# Fitting a nanobody to a HIRAN domain

A surface that mixes aromatic rings with charged groups poses an awkward chemical problem. A binder has to cover the rings while leaving nearby polar atoms with either a partner or access to water. Our target, a HIRAN domain-containing protein from Gammaproteobacteria, offers such a site, with tyrosines and a tryptophan among arginines and aspartates.

The target sequence: MLLQESPLAGYQYHRAPGIWQFLQIGETLRLRREPANRYDRNAISVWFKNEHLGYVPRSENRTLAQMMDRGELLEGRIVRLLEDDNPWRRIRFSVFLST

The starting nanobody (VHH): QVQLVESGGGLVQPGGSLRLSCVDSRSTISDYATNWYRQAPGKERELVAALGIDGYENYADSVKGRFTISRDNAKNTVYLQMRDLKPEDTAVYYCNLQNDNDDEDGPWGQGTQVTVSS

Folding the sequences together gives this model.
Amino acid sequence: MLLQESPLAGYQYHRAPGIWQFLQIGETLRLRREPANRYDRNAISVWFKNEHLGYVPRSENRTLAQMMDRGELLEGRIVRLLEDDNPWRRIRFSVFLST
Amino acid sequence: QVQLVESGGGLVQPGGSLRLSCVDSRSTISDYATNWYRQAPGKERELVAALGIDGYENYADSVKGRFTISRDNAKNTVYLQMRDLKPEDTAVYYCNLQNDNDDEDGPWGQGTQVTVSS
């Protein structure tokens, strides 16, 4: 079940620039809860295989974090890739309840 | 309002070097990801370099091998070392500090002008 679509937060600070050529629309992304994150107790990191790409935006993560904390299984999927000078516009992904 | 101060710009000949500095009197820079952006007349602001909290460095293709982002935690200062400067590097340069899980646009300071001209 589709829950939301979001831009990837923090693109320029993590591994996505170094692996850009390997990212494709439709690829599965893993979501990882970071309840001990110093900056956001609702933090959810976004991963392609073992590469940390960034985060679910802080402004959009509260409901997803609560669902994951209850034990619900969520996954992401790349829905948009743009070679854009603005890092905020480079990657968009959907979040699904995987059941 | 804006508490970031960029400095170190100036007029330099092609092939020259400059080191830009960025300080923030109210933040501990080691707690943040840091960026340098630039904006040339008539163009949009573009990312030049980024340094993650864990030290991961990213650069625009146009500056790779010539520019180095760094920080000095003891001086609470972020640097952009620019070498082999070219006319196309002429721009106002801006720094900012971000959490590495944010996607904010700004806030921006006044920047520091770099002009590369014969």
């Amino acid at each position: 079940m589709l829950l939301q679509e979001s831009p990837l937060a923090g693109y320029q600070y993590h591994r996505a620039p170094g692996i850009w050529q390997f990212l494709q629309i439709g690829e599965t992304l893993r979501l990882r809860r970071e309840p001990a994150n110093r900056y956001d107790r609702n933090a959810i990191s976004v991963w392609f295989k073992n590469e940390h790409l960034g985060y679910v935006p802080r402004s959009e993560n509260r409901t997803l974090a609560q669902m994951m904390d209850r034990g619900e299984l969520l996954e992401g999927r790349i829905v948009r890739l743009l070679e854009d000078d603005n890092p905020w516009r480079r990657i968009r992904f959907s979040v699904f309840l995987s059941t | 309002q804006v508490q970031l101060v960029e400095s170190g710009g100036g007029l330099v000949q092609p092939g020259g070097s400059l080191r830009l500095s960025c300080v923030d009197s109210r933040s501990t820079i080691s707690d943040y990801a840091t960026n340098w952006y630039r904006q040339a007349p008539g163009k949009e602001r573009e990312l030049v370099a980024a340094l993650g909290i864990d030290g991961y460095e990213n650069y625009a293709d146009s500056v790779k091998g010539r520019f180095t982002i760094s920080r000095d935690n003891a001086k609470n200062t972020v640097y952009l070392q620019m070498r082999d400067l070219k006319p196309e590097d002429t721009a106002v340069y801006y720094c900012n500090l971000q959490n590495d899980n944010d996607d904010e646009d700004g806030p921006w300071g006044q920047g520091t002008q770099v002009t590369v001209s014969s």

Numbering runs sequentially along each chain, without an antibody scheme. All structures and outcomes here come from computation, and none was measured in an experiment. Each design mutates the current lead, initially the starting nanobody, and is compared with it. Only an improvement is carried forward.

## Around the target's Tyr13 and His14

What does Tyr56Ala + Asn58Leu do in CDR2? It is predicted to be severely damaging. The binder's Tyr56 lay against the target's His14 and Arg15, hydrogen bonding to the latter, while its Asn58 bonded to the backbone of the target's Gln12. Neither replacement side chain can form such bonds, a plausible cost, though the variant has no reliable pose to inspect.

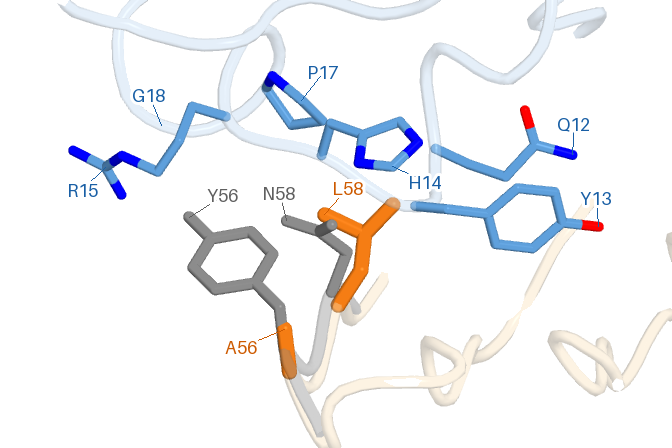
Tyr56Ala + Asn58Leu overlaid on the earlier pose near the target's Gln12, His14 and Arg15, with old side chains gray, new ones orange and target residues blue. Here and below, any dashes link polar atoms that lie close in one sampled model; the text goes by what most predictions agree on, which may be fewer bonds.

How does CDR3 respond to Gln98Ser + Asp100Ile? The pair is computed to be unfavorable. The binder's Gln98 only grazed the target's Tyr13, but its Asp100 rested on Tyr13 and His14, with a backbone hydrogen bond to the histidine. Branched, nonpolar isoleucine may sit badly there, although the new binding mode is too uncertain to tell.

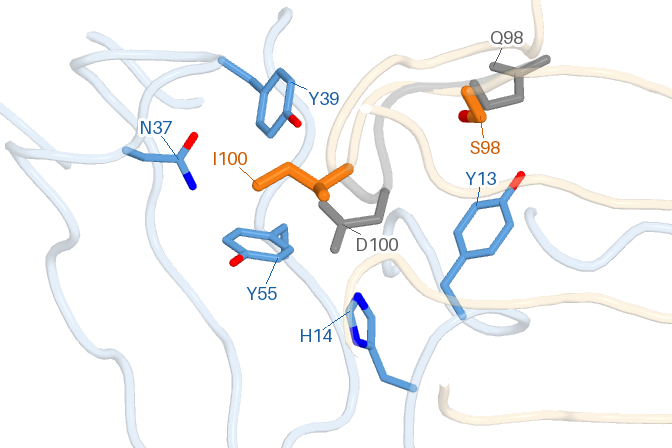
Gln98Ser + Asp100Ile near the target's Tyr13, His14 and Tyr55.

What about adding rings with Ala50Tyr + Asp100Tyr? This is predicted to be highly damaging, and the model cannot place the binder with confidence. Ala50 in CDR2 fitted against the target's Gln12 and Tyr13, and Asp100 touched the same tyrosine. Either new ring could crowd it.

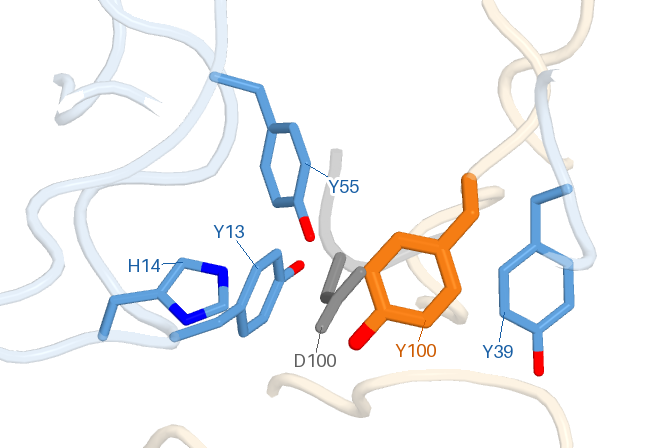
Asp100Tyr overlaid on the earlier pose beside the target's Tyr13, His14 and Tyr39.

How does Asp100Glu + Glu104Arg fare in CDR3? It is predicted to be strongly advantageous and becomes the current lead. One methylene longer than aspartate, the binder's Glu100 keeps contact with the target's Tyr13, reaches Tyr55 and hydrogen bonds to His14. Arg104 brushes the target's Trp88, where glutamate had no stable partner.

The binder's Asn35 also gains a hydrogen bond to the target's Gln12, and its Asn101 bonds to the target's Asp40 and Arg58 backbone. Glutamate's reach is an appealing explanation, but the charge reversal at 104 may contribute too.

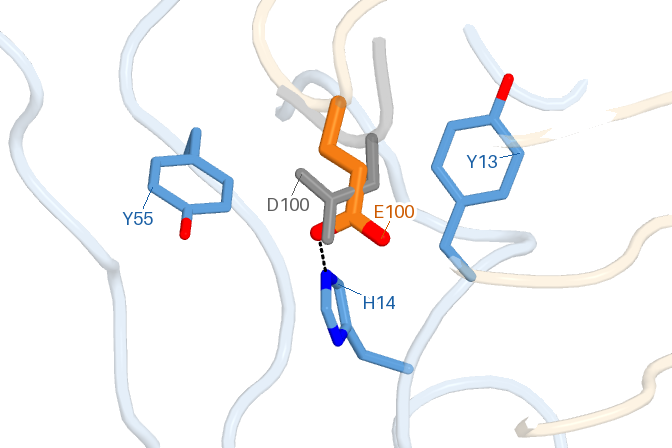
Asp100Glu among the target's Tyr13, His14 and Tyr55.

## Along the target's Tyr39 and Arg58

What follows from Asn99Ser + Asn101Phe in CDR3? The pair is predicted to be tolerated, with no clear gain, so the current lead stays. Phe101 gives up asparagine's bond to the target's Asp40 but spreads onto Asn37 and Tyr39, while Ser99 loses contact with Tyr39. Elsewhere, the binder's Glu100 gains a backbone bond to the target's Gly10, and its Asp31, Asn35 and Glu44 lose polar interactions. Gains and losses appear to cancel.

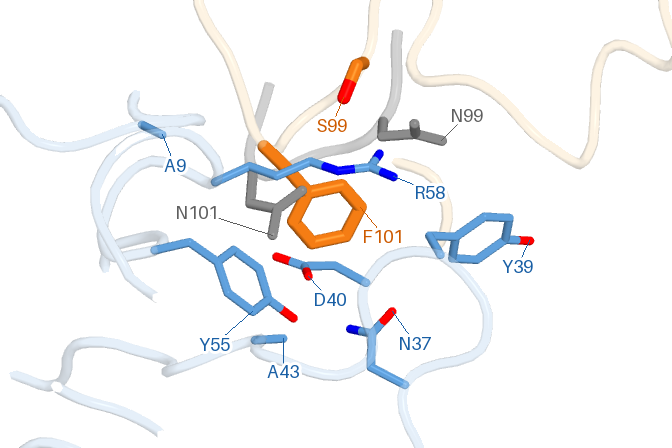
Asn99Ser + Asn101Phe with the target's Asn37, Tyr39, Asp40 and Arg58.

And with a different partner, as Tyr56Ile + Asn101Phe? The result is computed to be very unfavorable. Phe101 sits much as in the previous design, but Ile56 hardly reaches the target's Tyr13 and His14, whereas tyrosine covered those and Arg15. That points to the lost CDR2 ring as the likely cause.

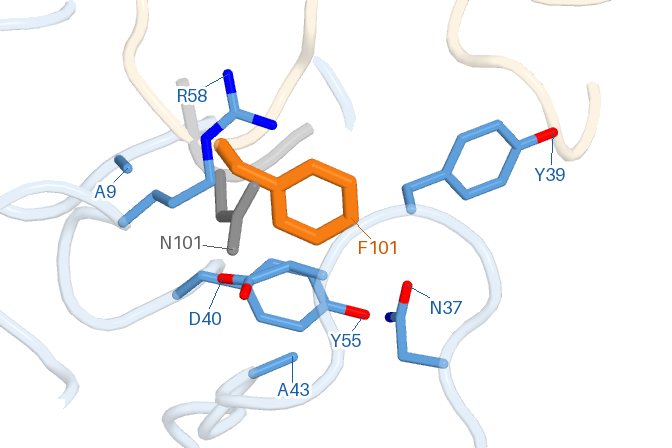
Asn101Phe beside the target's Asn37, Tyr39 and Tyr55.

Where does Ala33Gly + Asn99Ser + Asn101Phe + Asp103Val take us? It is predicted to be advantageous, and all four mutations enter the current lead. In CDR3, Val103 trades a hydrogen bond to the target's Ser59 for wider packing, adding Pro7 and Ala9 to Pro57 and Trp88. Such nonpolar surroundings should suit valine better than aspartate.

The binder's Ser99 now bonds to the target's Arg58 and its Gln98 to the target's Gln12. In CDR1, Gly33 retreats from the target's Tyr13, and Asp31 loses its salt bridge to the target's Arg38. Since Asn99Ser + Asn101Phe alone was neutral, the gain seems to need Ala33Gly, Asp103Val or both.

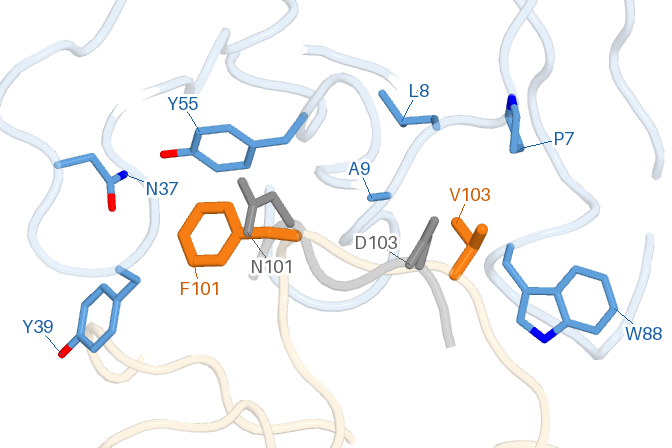
Asn101Phe + Asp103Val with the target's Pro7, Ala9, Tyr39 and Trp88.

What happens with Thr34Asp + Ile53Val + Gln98Pro + Glu100Asp, spread over all three CDRs? The set is computed to be unfavorable. The pose shifts, and the shorter Asp100 forms a salt bridge with the target's Arg58 in place of bonds to Gly10 and His14. Asp34 and Pro98 lose their predecessors' bonds to the target's Tyr13 and Gln12, respectively, and Val53 slips from the target's Tyr39. New contacts from the binder's Tyr32 apparently cannot compensate.

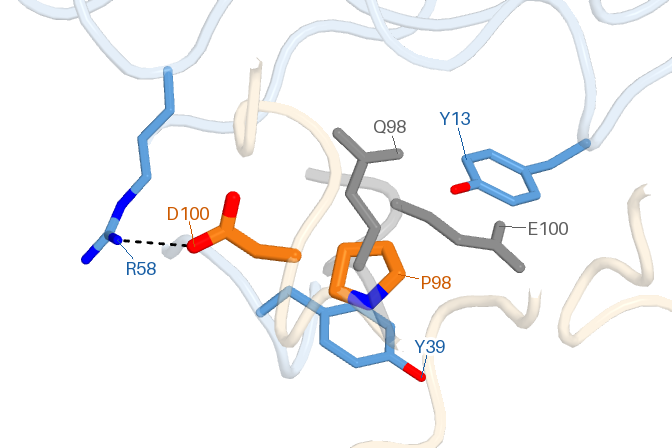
Gln98Pro + Glu100Asp near the target's Tyr13, Tyr39 and Arg58, with the old binder overlaid on the new pose.

Does Thr28Leu + Ile53Leu change anything? It is predicted to be tolerated, leaving the current lead in place. The binder's position 28 has no lasting target contact either way, and Leu53 in CDR2 leans on the target's Tyr39 as isoleucine did. Either isomer seems to serve.

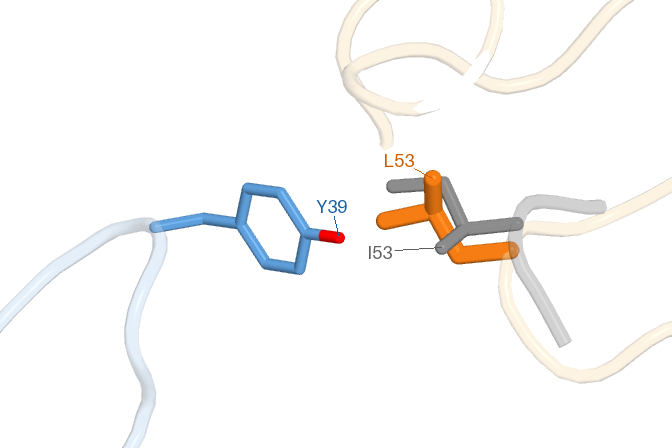
Ile53Leu next to the target's Tyr39.

What comes of Ser99Ala on its own? The mutation is computed to be unfavorable. Serine hydrogen bonded to the target's Arg58, while alanine makes no consistent contact. As only a hydroxyl is removed, that group probably earns its place in this CDR3.

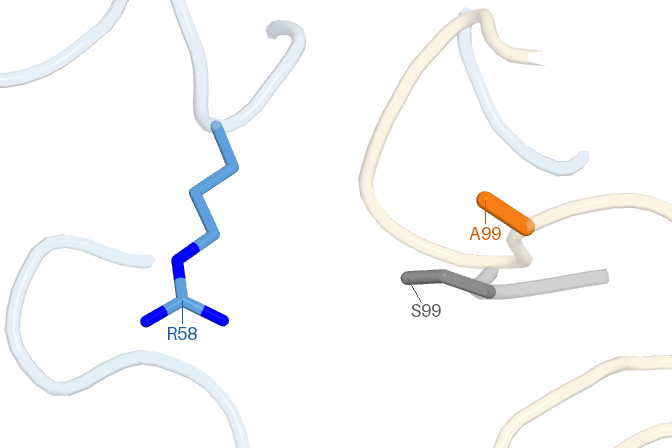
Ser99Ala near the target's Arg58.

How does the binder take Ser30Leu + Asp31Gly + Leu51Arg + Asp102Pro? This combination is predicted to be badly damaging, with no trustworthy pose. It removes the salt bridge from the binder's Asp102 to the target's Arg58, and the Asp31 side chain that lay on the target's Tyr39. The binder's Ser30 and Leu51 had little target contact, but changing them could disturb their loops, so the blame cannot be assigned.

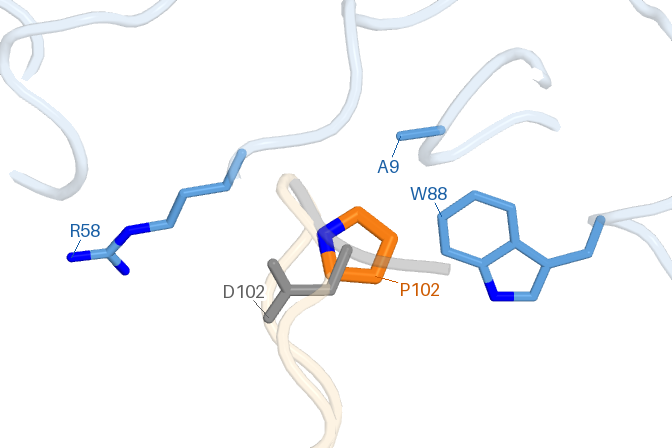
Asp102Pro with the target's Ala9, Arg58 and Trp88.

## Between the target's Gln12 and Trp88

What is the effect of Tyr56Glu + Val103Tyr? It is computed to be strongly unfavorable, and the complex is left uncertain. Glutamate might seem a natural partner for the target's Arg15, but it lacks the ring that covered His14 and Arg15. Tyrosine may also overfill the space valine occupied between the target's Pro7, Ala9, Pro57 and Trp88.

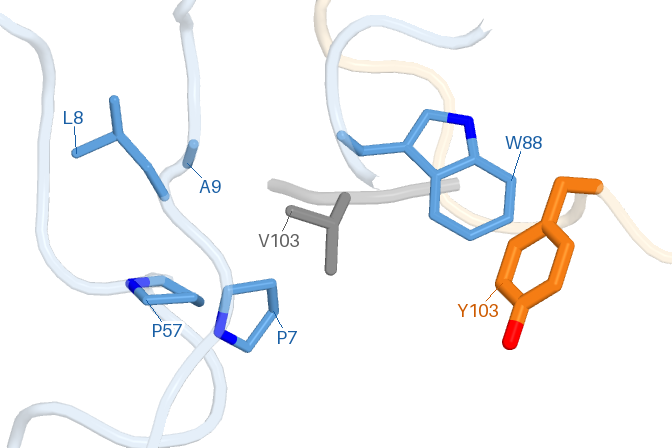
Val103Tyr overlaid on the earlier pose among the target's Pro7, Ala9, Pro57 and Trp88.

What about Tyr56Glu + Gln98Val + Val103Phe + Arg104Ser? The set is predicted to be very damaging, again without a dependable pose. It repeats the loss of the CDR2 ring and the added bulk at 103. It also removes the Gln98 amide that bonded to the target's Gln12 and alters position 104, whose backbone bonded to the target's Trp88. Any of these could matter.

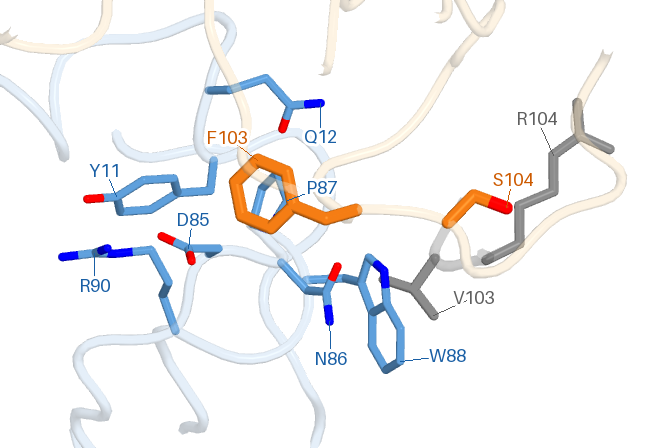
Val103Phe + Arg104Ser overlaid on the earlier pose near the target's Gln12, Pro87 and Trp88.

How does Ala50Gly alone affect the design? It is computed to be unfavorable. Alanine nestled against the target's Gln12 and Tyr13, while glycine only skims Tyr13. Losing the methyl probably leaves a gap and may loosen CDR2. Together with the earlier tyrosine design, this suggests a space sized for a small side chain.

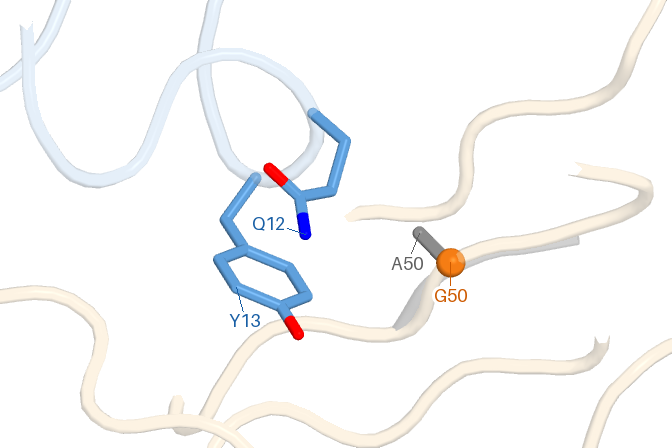
Ala50Gly beside the target's Gln12 and Tyr13.

What does Asn35Met + Leu51Ala + Phe101Val + Asp105Met bring? A heavily damaging effect is predicted. Met35 touches the target's Gln12 and Tyr13 without asparagine's hydrogen bonds to them, and Val101 no longer reaches the target's Asn37 and Tyr39. Met105 contacts the target's Pro87 instead of Trp88, while position 51 stays marginal. The lost bonds and reduced coverage are both plausible causes.

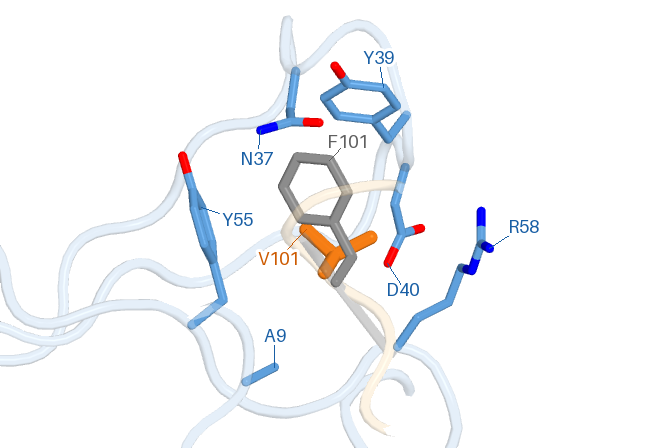
Phe101Val with the target's Asn37, Tyr39, Tyr55 and Arg58.

How about Leu51Lys + Gly52Asp + Glu100Ala + Val103Leu? These are computed to be highly unfavorable together. Ala100 still touches the target's Tyr13 but lacks the bonds to His14 and Gly10. Asp52 puts a charge against that tyrosine, which Lys51 scarcely meets. Leu103 keeps valine's partners, so suspicion falls more on position 100 and the new CDR2 charges.

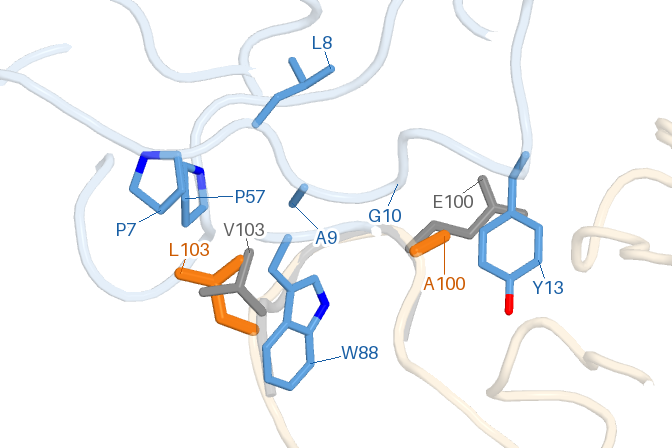
Glu100Ala + Val103Leu with the target's Gly10, Tyr13, Pro57 and Trp88.

What results from Gly33Ile + Asn58Gln? The pair is predicted to be severely damaging, and no convincing pose emerges. The binder's Asn58 bonded to the target's backbone at Gln12 and His14, a geometry that longer glutamine may miss. Isoleucine may also crowd the target's Tyr13, which alanine at 33 already touched.

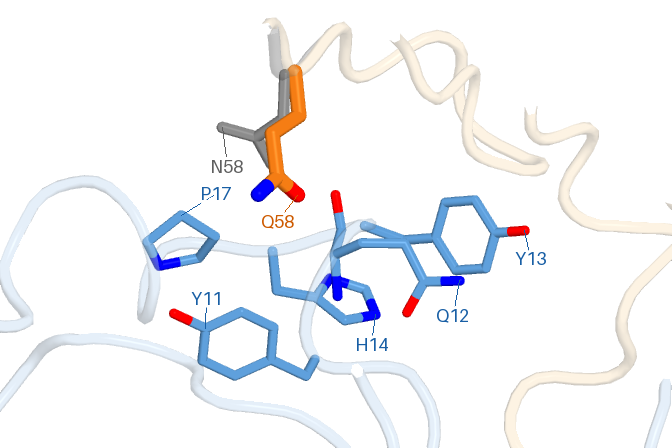
Asn58Gln overlaid on the earlier pose near the target's Gln12, His14 and Pro17.

What does Asp105Pro do in CDR3? It is predicted to be advantageous and joins the current lead. Proline rests on the target's Trp88 as aspartate did, but offers the indole an uncharged ring and may stiffen the loop. The framework engages more too: the binder's Tyr37 meets that tryptophan, and its Leu47 contacts the target's Pro87 and forms a backbone bond with Asp85. The binder's Asn35 loses its packing on the target's Tyr13.

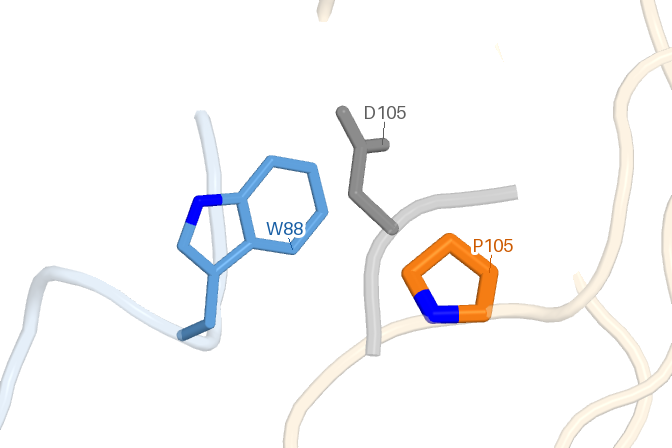
Asp105Pro beside the target's Trp88, with the old binder overlaid on the new pose.

## What this target wants

The best design overall carries Ala33Gly + Asn99Ser + Asp100Glu + Asn101Phe + Asp103Val + Glu104Arg + Asp105Pro. It is computed to be far more favorable than the start, with a confidently modelled interface.

Its sequence: QVQLVESGGGLVQPGGSLRLSCVDSRSTISDYGTNWYRQAPGKERELVAALGIDGYENYADSVKGRFTISRDNAKNTVYLQMRDLKPEDTAVYYCNLQSEFDVRPGPWGQGTQVTVSS

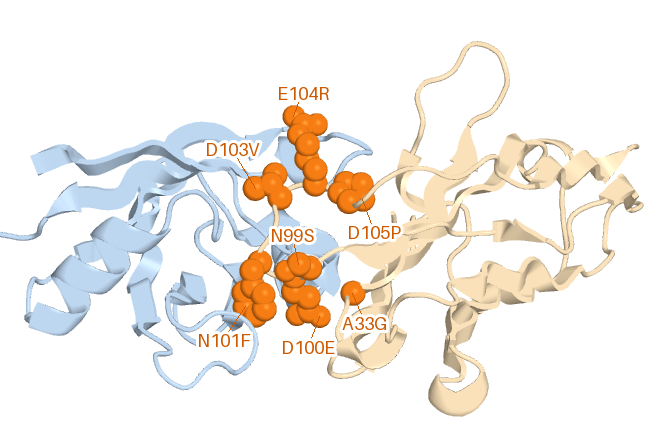
The final complex, with the target pale blue, the binder pale orange and side chains that differ from the start as orange spheres.

Around the target's Gln12, Tyr13 and His14, the predictions favor well-fitted polar side chains: Asn35, Gln98 and Glu100 on the binder. They also favor keeping Asn58, a small Ala50 and an aromatic Tyr56, as every design that replaced this tyrosine fared much worse.

Near the target's Tyr39 and Arg58, the preferred binder has isoleucine or leucine at 53, a broad Phe101 and an acidic Asp102. Serine beats alanine at 99, although its bond to the arginine is not evident in the final model. Toward the target's Trp88, the predictions favor compact nonpolar residues, Val103 and Pro105, supported by the framework's Tyr37 and Leu47.

They argue against bulk at binder positions 33, 50 and 103, against shorter or nonpolar residues at 100, and against new charges at 51 and 52. Only the preferences at 50, 99 and 105 were tested by single mutations, so the rest remain inferences from combined changes.